# A helical minibinder on sigma-24

The surface covered by the binder is mostly helical, with aromatic and aliphatic side chains in the middle and charged ones around the rim. It belongs to RNA polymerase subunit sigma-24 from Candidatus Falkowbacteria, of which this sequence may be one domain. All structures and binding effects described here are computed, and none has been measured.

Target: MIKQGSLQEKILISKLNFKNKDAFSAIYDLYLDKIYRFIYFKVPTVAEAEDLTSQVFLKIWQLAITGRIKVGESFQSLIYKVARNLVIDHYRSSARDKNTVSLDEAINVARNETLENKIDAKLELEQVGKKLRKLKNEYREVIIMHFVDDLTIKEIAGILEKKRGNVRVTLHRALKALKEIQ

Starting binder: MTEKEKRRKRFLRMFRWFRREYRRLVEKGKNGEIDPNDPEVWETLDFLVFMQKKAYKQRKKLKKQ

The two are predicted to dock like this:
Amino acid sequence: MIKQGSLQEKILISKLNFKNKDAFSAIYDLYLDKIYRFIYFKVPTVAEAEDLTSQVFLKIWQLAITGRIKVGESFQSLIYKVARNLVIDHYRSSARDKNTVSLDEAINVARNETLENKIDAKLELEQVGKKLRKLKNEYREVIIMHFVDDLTIKEIAGILEKKRGNVRVTLHRALKALKEIQ
Amino acid sequence: MTEKEKRRKRFLRMFRWFRREYRRLVEKGKNGEIDPNDPEVWETLDFLVFMQKKAYKQRKKLKKQ
């Protein structure tokens, strides 16, 4: 089984820059669920989460065919950055159409009840999901990356383009805010 | 439904976007908005076809469960 950040993953990324579709398929299978979960908590509908997740992987392919994926850098950092940027672009496009809502406000207000299609999920996940949606985006983002997607503070700092100390403080504040939501 | 089955169904629904994007690019080529002979356009179309084939194989596996 290929671990994220492993030598085997680095070999796959090298092959991706040579347009190797089997390597891309392996990378897609490795990251699909993590990227979907990361986006799922940021958008109001399952359909949006699915569409944005697909767009992440097309963007990765486009970067590969232009030689812009650096093997020596963290691919995890790259793919999460792409995902984060596509969500931001999604809300900027929606905000311009509706003409007043800030990015953070749009993400927080636009969440709706489409989770009913997933109600058979475990009760604990449903309760945590409700609390996570009440957090501001910065806090929700670091909690998901660290506790759900098992990313290190170093990796999160790279993704967010922040110092590790900043990420640690943000994570601490996020957990405190989550605990205060009842 | 098993977690494997849930993952496969989510996987298949996501390929709808790839199919829509393929059609969108083909229409842009017909309208002269992009050059269909541009290597980057061709590589993108080839990728979208590949992803549709991957979805078809996954759909076949689900029906054989």

The binder lays two helices across this surface. Each step makes one or more swaps in the template, meaning the best binder so far, and is judged against it.

## The hydrophobic middle and its borders

Step 1, E21Q/E43L/M51Y, gives a much poorer predicted binder. In the template, binder Glu21 grazes target Leu58, Glu43 forms a salt bridge with target Lys19, and Met51 rests on target Phe24 and Tyr28. A rigid tyrosine may fit badly where methionine can bend, but the variant has no reliable pose and no swap can be singled out.

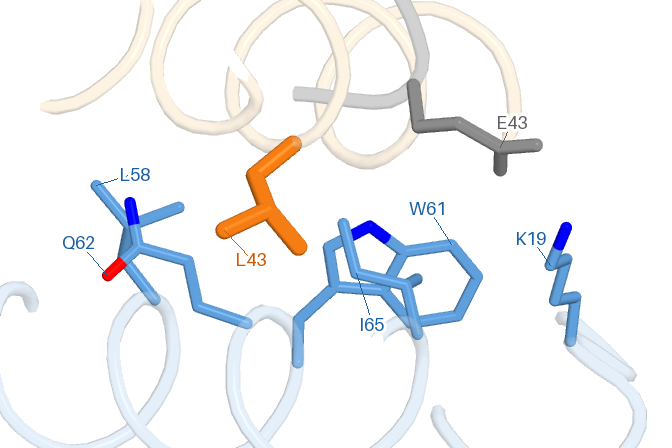
E43L, with the variant laid onto the earlier pose, near target Lys19, Trp61 and Ile65; close-ups show old side chains in gray, new ones in orange and target residues in blue. The close-ups each come from a single predicted structure, whose polar contacts are dashed; the description keeps to bonds found in a majority of the models.

With F11K/M14L/F47Y in step 2, predicted affinity falls sharply. All three original side chains cover hydrophobic surface: binder Phe11 on target Tyr28 and Leu32, Met14 on a patch including target Leu32 and Tyr36, and Phe47 on target Phe24, Leu58 and Trp61. Burying a charge or hydroxyl here could be costly, though the new pose is too uncertain to tell.

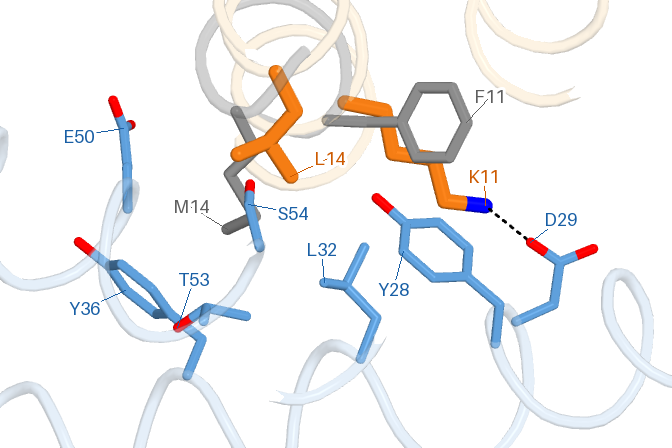
M14L and F11K beside target Tyr28, Leu32 and Tyr36.

Predicted affinity is lower for step 3, R13K/M51L. Binder Lys13 touches target Glu50 without arginine's salt bridge, while Leu51 leaves target Tyr28 and hardly reaches Phe24. Both replacements are chemically conservative, yet each gives up a contact, and either could explain the decline.

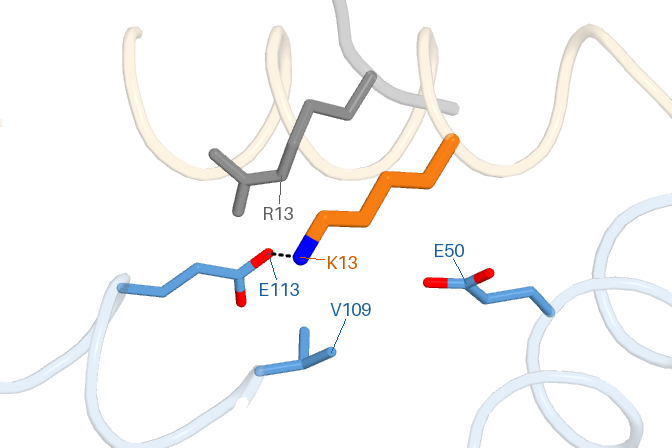
R13K with target Glu50, Val109 and Glu113.

Step 4 makes the single swap F11I, and predicted affinity rises. Binder Ile11 only brushes target Tyr28 and Leu32, where phenylalanine sat against both. Nearby, binder Met14 loses some contacts, but Arg10 reaches target Glu50 and Arg13 hydrogen-bonds to the backbone of target Ala47. The smaller side chain may let the helix settle differently. This design becomes the template.

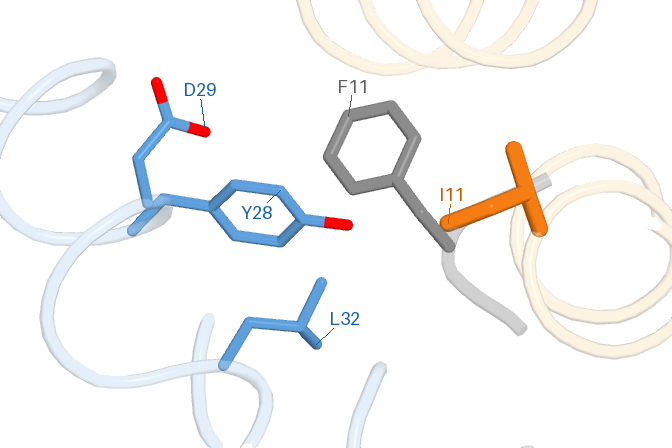
F11I next to target Tyr28, Asp29 and Leu32.

## Around target Lys19 and Lys21

In step 5, I11F/E43D/T44I, predicted affinity is far lower. The ring returns to binder position 11, the acid facing target Lys19 is shortened, and a larger hydrophobic group replaces Thr44, which skims target Leu58, Trp61, Gln62 and Ile65. Reversing step 4 may contribute, but no trustworthy pose emerges to show how.

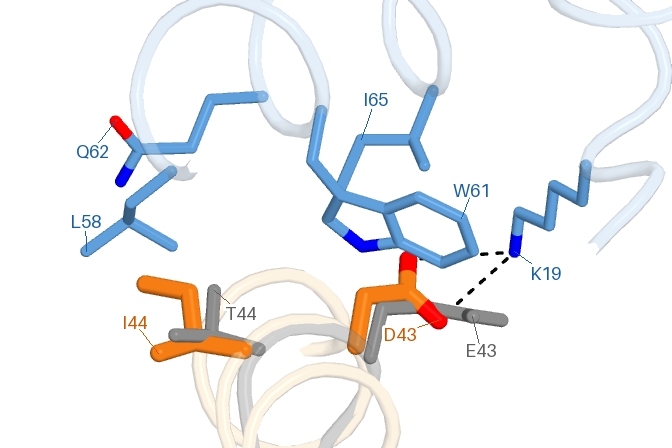
E43D and T44I with target Lys19, Trp61, Gln62 and Ile65.

F50R alone, step 6, makes a much poorer predicted binder. Binder Phe50 lies against target Lys21 and Ser25. Arginine touches target Lys21 and Trp61, but brings its positive charge close to the lysine's. Repulsion and the loss of a flat packing surface are plausible causes.

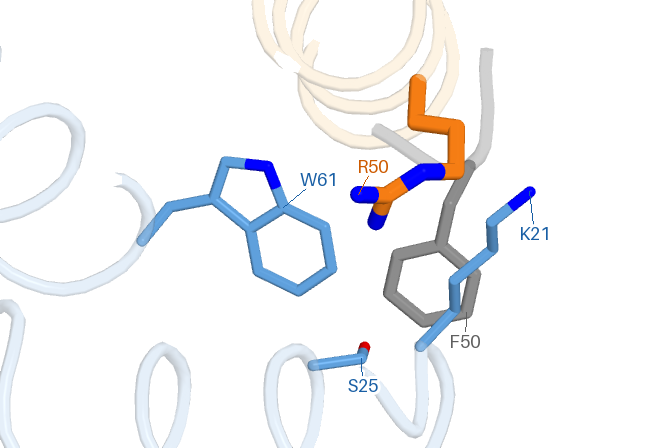
F50R among target Lys21, Ser25 and Trp61.

Predicted affinity drops steeply in step 7, R7D/F18Q/E43D. Binder Asp7 loses arginine's salt bridge to target Asp33, Gln18 scarcely meets target Ser54, and Asp43 keeps a backbone hydrogen bond to target Trp61 but misses Lys19. The whole binder shifts, so these losses cannot be weighed separately.

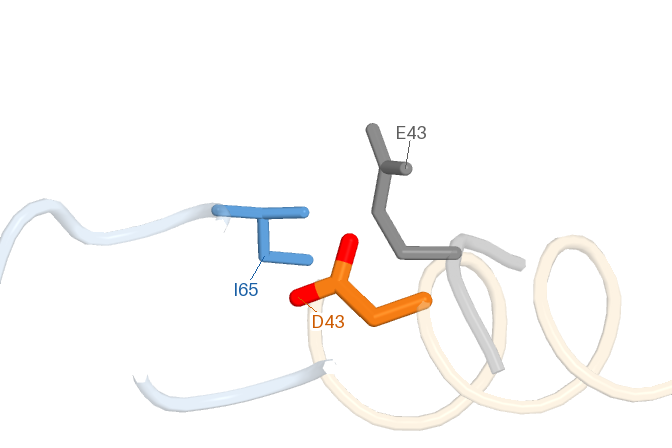
E43D near target Ile65, with the old binder laid onto the new pose.

## The acidic rim

Step 8 introduces E3D/R10D/R13E, and predicted affinity is much lower. Binder Glu3 has no lasting target contact, but Arg10 lies on target Tyr36 and Glu50, and Arg13 pairs with target Glu50 and Asp51. No dependable pose results. Placing two acids opposite an acidic patch probably turns attraction into repulsion.

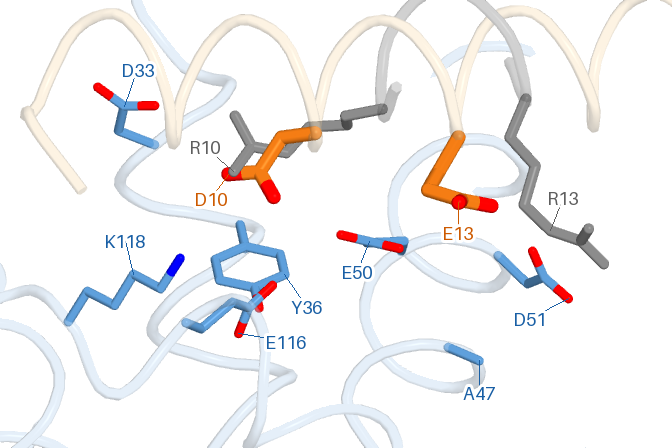
R10D and R13E with target Asp33, Tyr36, Glu50 and Asp51.

The R10M/W17M variant of step 9 is a far poorer predicted binder. Binder Met10 keeps arginine's packing and adds target Leu32, but carries no charge. Met17 holds target Ser54 and Gln55 while releasing Asp51 and Leu58, which the broad tryptophan ring also covers. Either lost charge or lost coverage could be responsible.

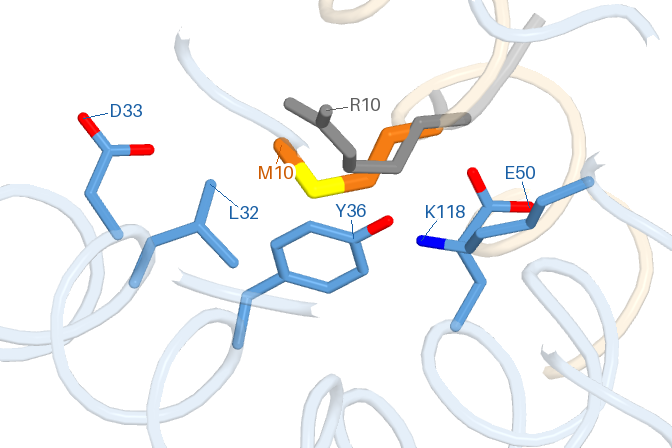
R10M beside target Leu32, Tyr36 and Glu50.

## Polar contacts of the second helix

Predicted affinity falls a long way with L48E/K54Y in step 10. Binder Leu48 sits at the fringe of target Leu58. Lys54 hydrogen-bonds to target Ser25, lies along Tyr28 and forms a salt bridge with Asp29. Tyrosine cannot supply that charge, and glutamate may be unwelcome near leucine, but the variant cannot be placed with confidence.

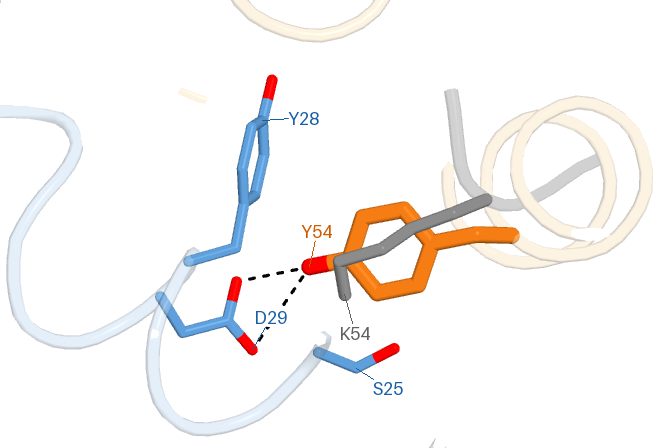
K54Y facing target Ser25, Tyr28 and Asp29.

Step 11, E43K, leaves predicted affinity essentially unchanged. Binder Lys43 still touches target Ile65, but the salt bridge to target Lys19 becomes a meeting of like charges. Contacts along the first helix are both gained and lost. The salt bridge may be worth little, or those changes may offset it. The template stays as it is.

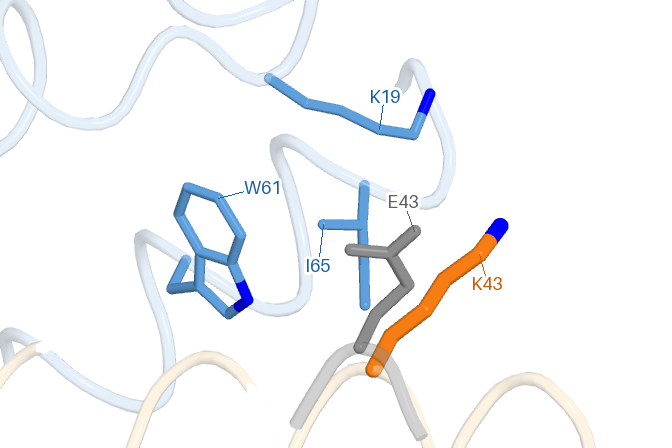
E43K with target Lys19, Trp61 and Ile65.

## From target Tyr36 to Ser54

With R10G in step 12, predicted affinity is lower. Binder Gly10 loses target Tyr36 and only just meets Glu50. Arginine's long, positive side chain appears useful here, although glycine's tendency to destabilize helices may also count.

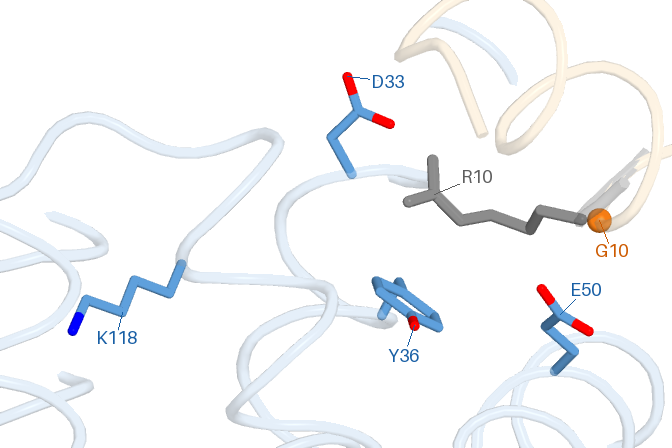
R10G near target Asp33, Tyr36 and Glu50.

Step 13 is F18A, and predicted affinity plunges. Binder Phe18 leans on target Ser54, whereas alanine makes no steady contact. The pose moves, and binder Arg7 and Arg10 lose their partners on the acidic rim. The ring seems to brace the helix, a larger role than its modest contact suggests.

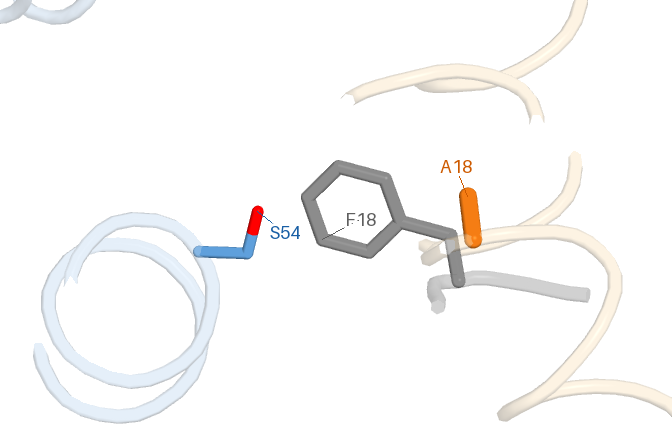
F18A opposite target Ser54.

R13L/K54Q/Q58K, step 14, yields a much poorer predicted binder. It removes the charges with which binder Arg13 engages target Glu50 and Asp51 and Lys54 engages target Asp29. A new lysine at binder position 58, on the margin of target Asp29, apparently cannot compensate, though there is no credible pose to inspect.

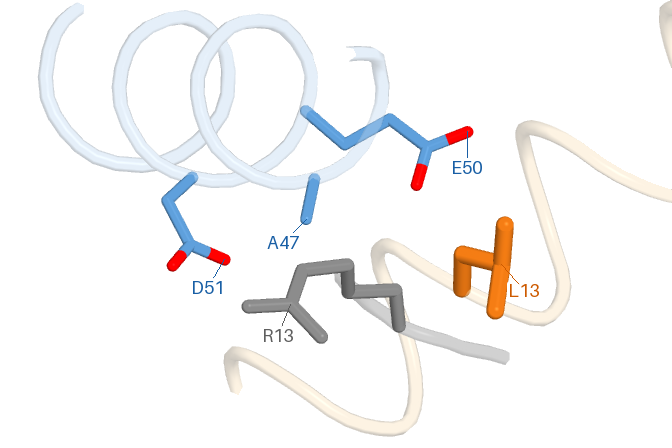
R13L with target Ala47, Glu50 and Asp51.

For step 15, R10A/F18Y/F50Y, predicted affinity is far lower. Binder Tyr18 and Tyr50 keep the rings' packing and add hydrogen bonds to the backbone of target Ser54 and Lys21, respectively. Ala10 retains target Glu50 but loses Tyr36. Losing arginine may hurt, as in step 12, but these contacts do not explain so large a fall.

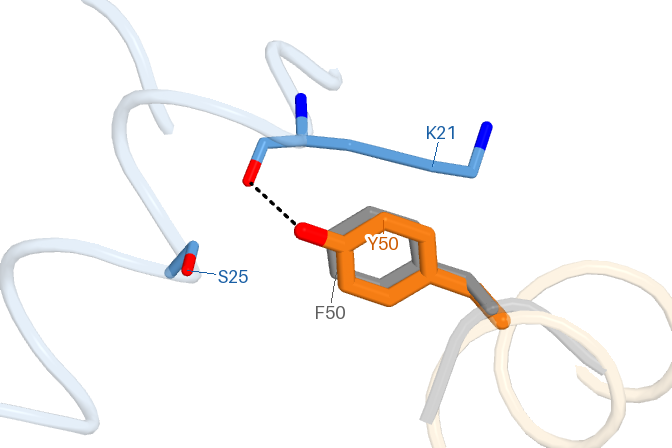
F50Y against target Lys21 and Ser25.

## Along the target helix from Asp51 to Ile65

Step 16 applies E43D/T44I, and predicted affinity is higher. Binder Asp43 preserves glutamate's contacts, including target Lys19, and Ile44 packs against target Gln62, which threonine only skims. That added packing may help, though neither swap is tested alone. Both enter the template. This design differs from step 5 only in having Ile11 instead of Phe11, strengthening the case for isoleucine there.

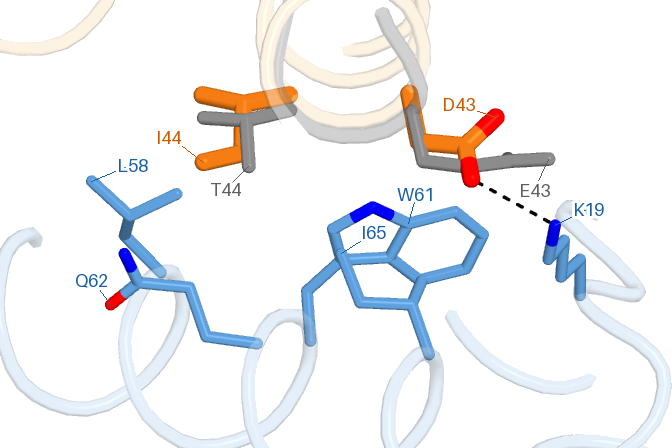
E43D and T44I beside target Lys19, Gln62 and Ile65.

Step 17, F18Y/R20A/R59Y, gives a better predicted binder. Binder Tyr18 leaves target Tyr28 but stays on Ser54 and hydrogen-bonds to its backbone. Ala20 gives up a salt bridge to target Asp51, which binder Arg13 now picks up. Position 59 has no steady target contact before or after. The hydroxyl may help, but F18Y also appears in step 15, and its own effect is unresolved. All three swaps are kept.

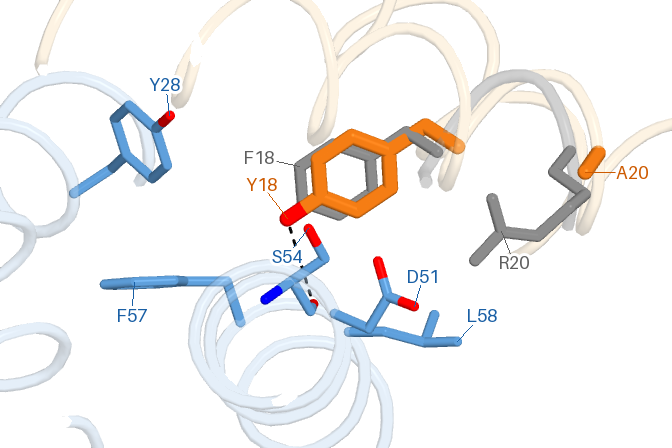
F18Y and R20A with target Tyr28, Asp51 and Ser54.

## The interface as a whole

The best design overall comes from step 17 and carries F11I/F18Y/R20A/E43D/T44I/R59Y. Its predicted affinity is far higher than that of the starting binder, and its interface is modelled with confidence.

Final binder: MTEKEKRRKRILRMFRWYRAEYRRLVEKGKNGEIDPNDPEVWDILDFLVFMQKKAYKQYKKLKKQ

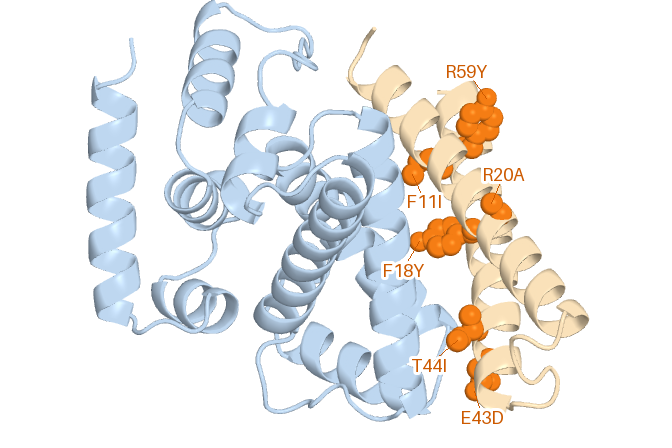
The final complex, with the target in pale blue, the binder in pale orange and side chains that differ from the start as orange spheres.

The predictions favor a hydrophobic middle. Binder Met14, Trp17, Phe47 and Met51 cover target Phe24, Tyr28, Leu32, Leu58 and Trp61, although they are only ever changed alongside other residues. Evidence is more direct for isoleucine over phenylalanine at binder position 11, an aromatic ring at 18 against target Ser54, and phenylalanine over arginine at 50 beside target Lys21.

Around the rim, the predictions favor positive side chains at binder positions 7, 10, 13 and 54, facing target Asp33, Glu50, Asp51 and Asp29. Only Arg10 is tested alone among these. Binder Asp43 and Ile44 do well as a pair near target Lys19 and Gln62, though position 43 tolerates a reversed charge. The changes to avoid, by these predictions, are placing acids opposite the acidic rim, stripping away Arg10 or the ring at 18, and putting a positive charge at position 50.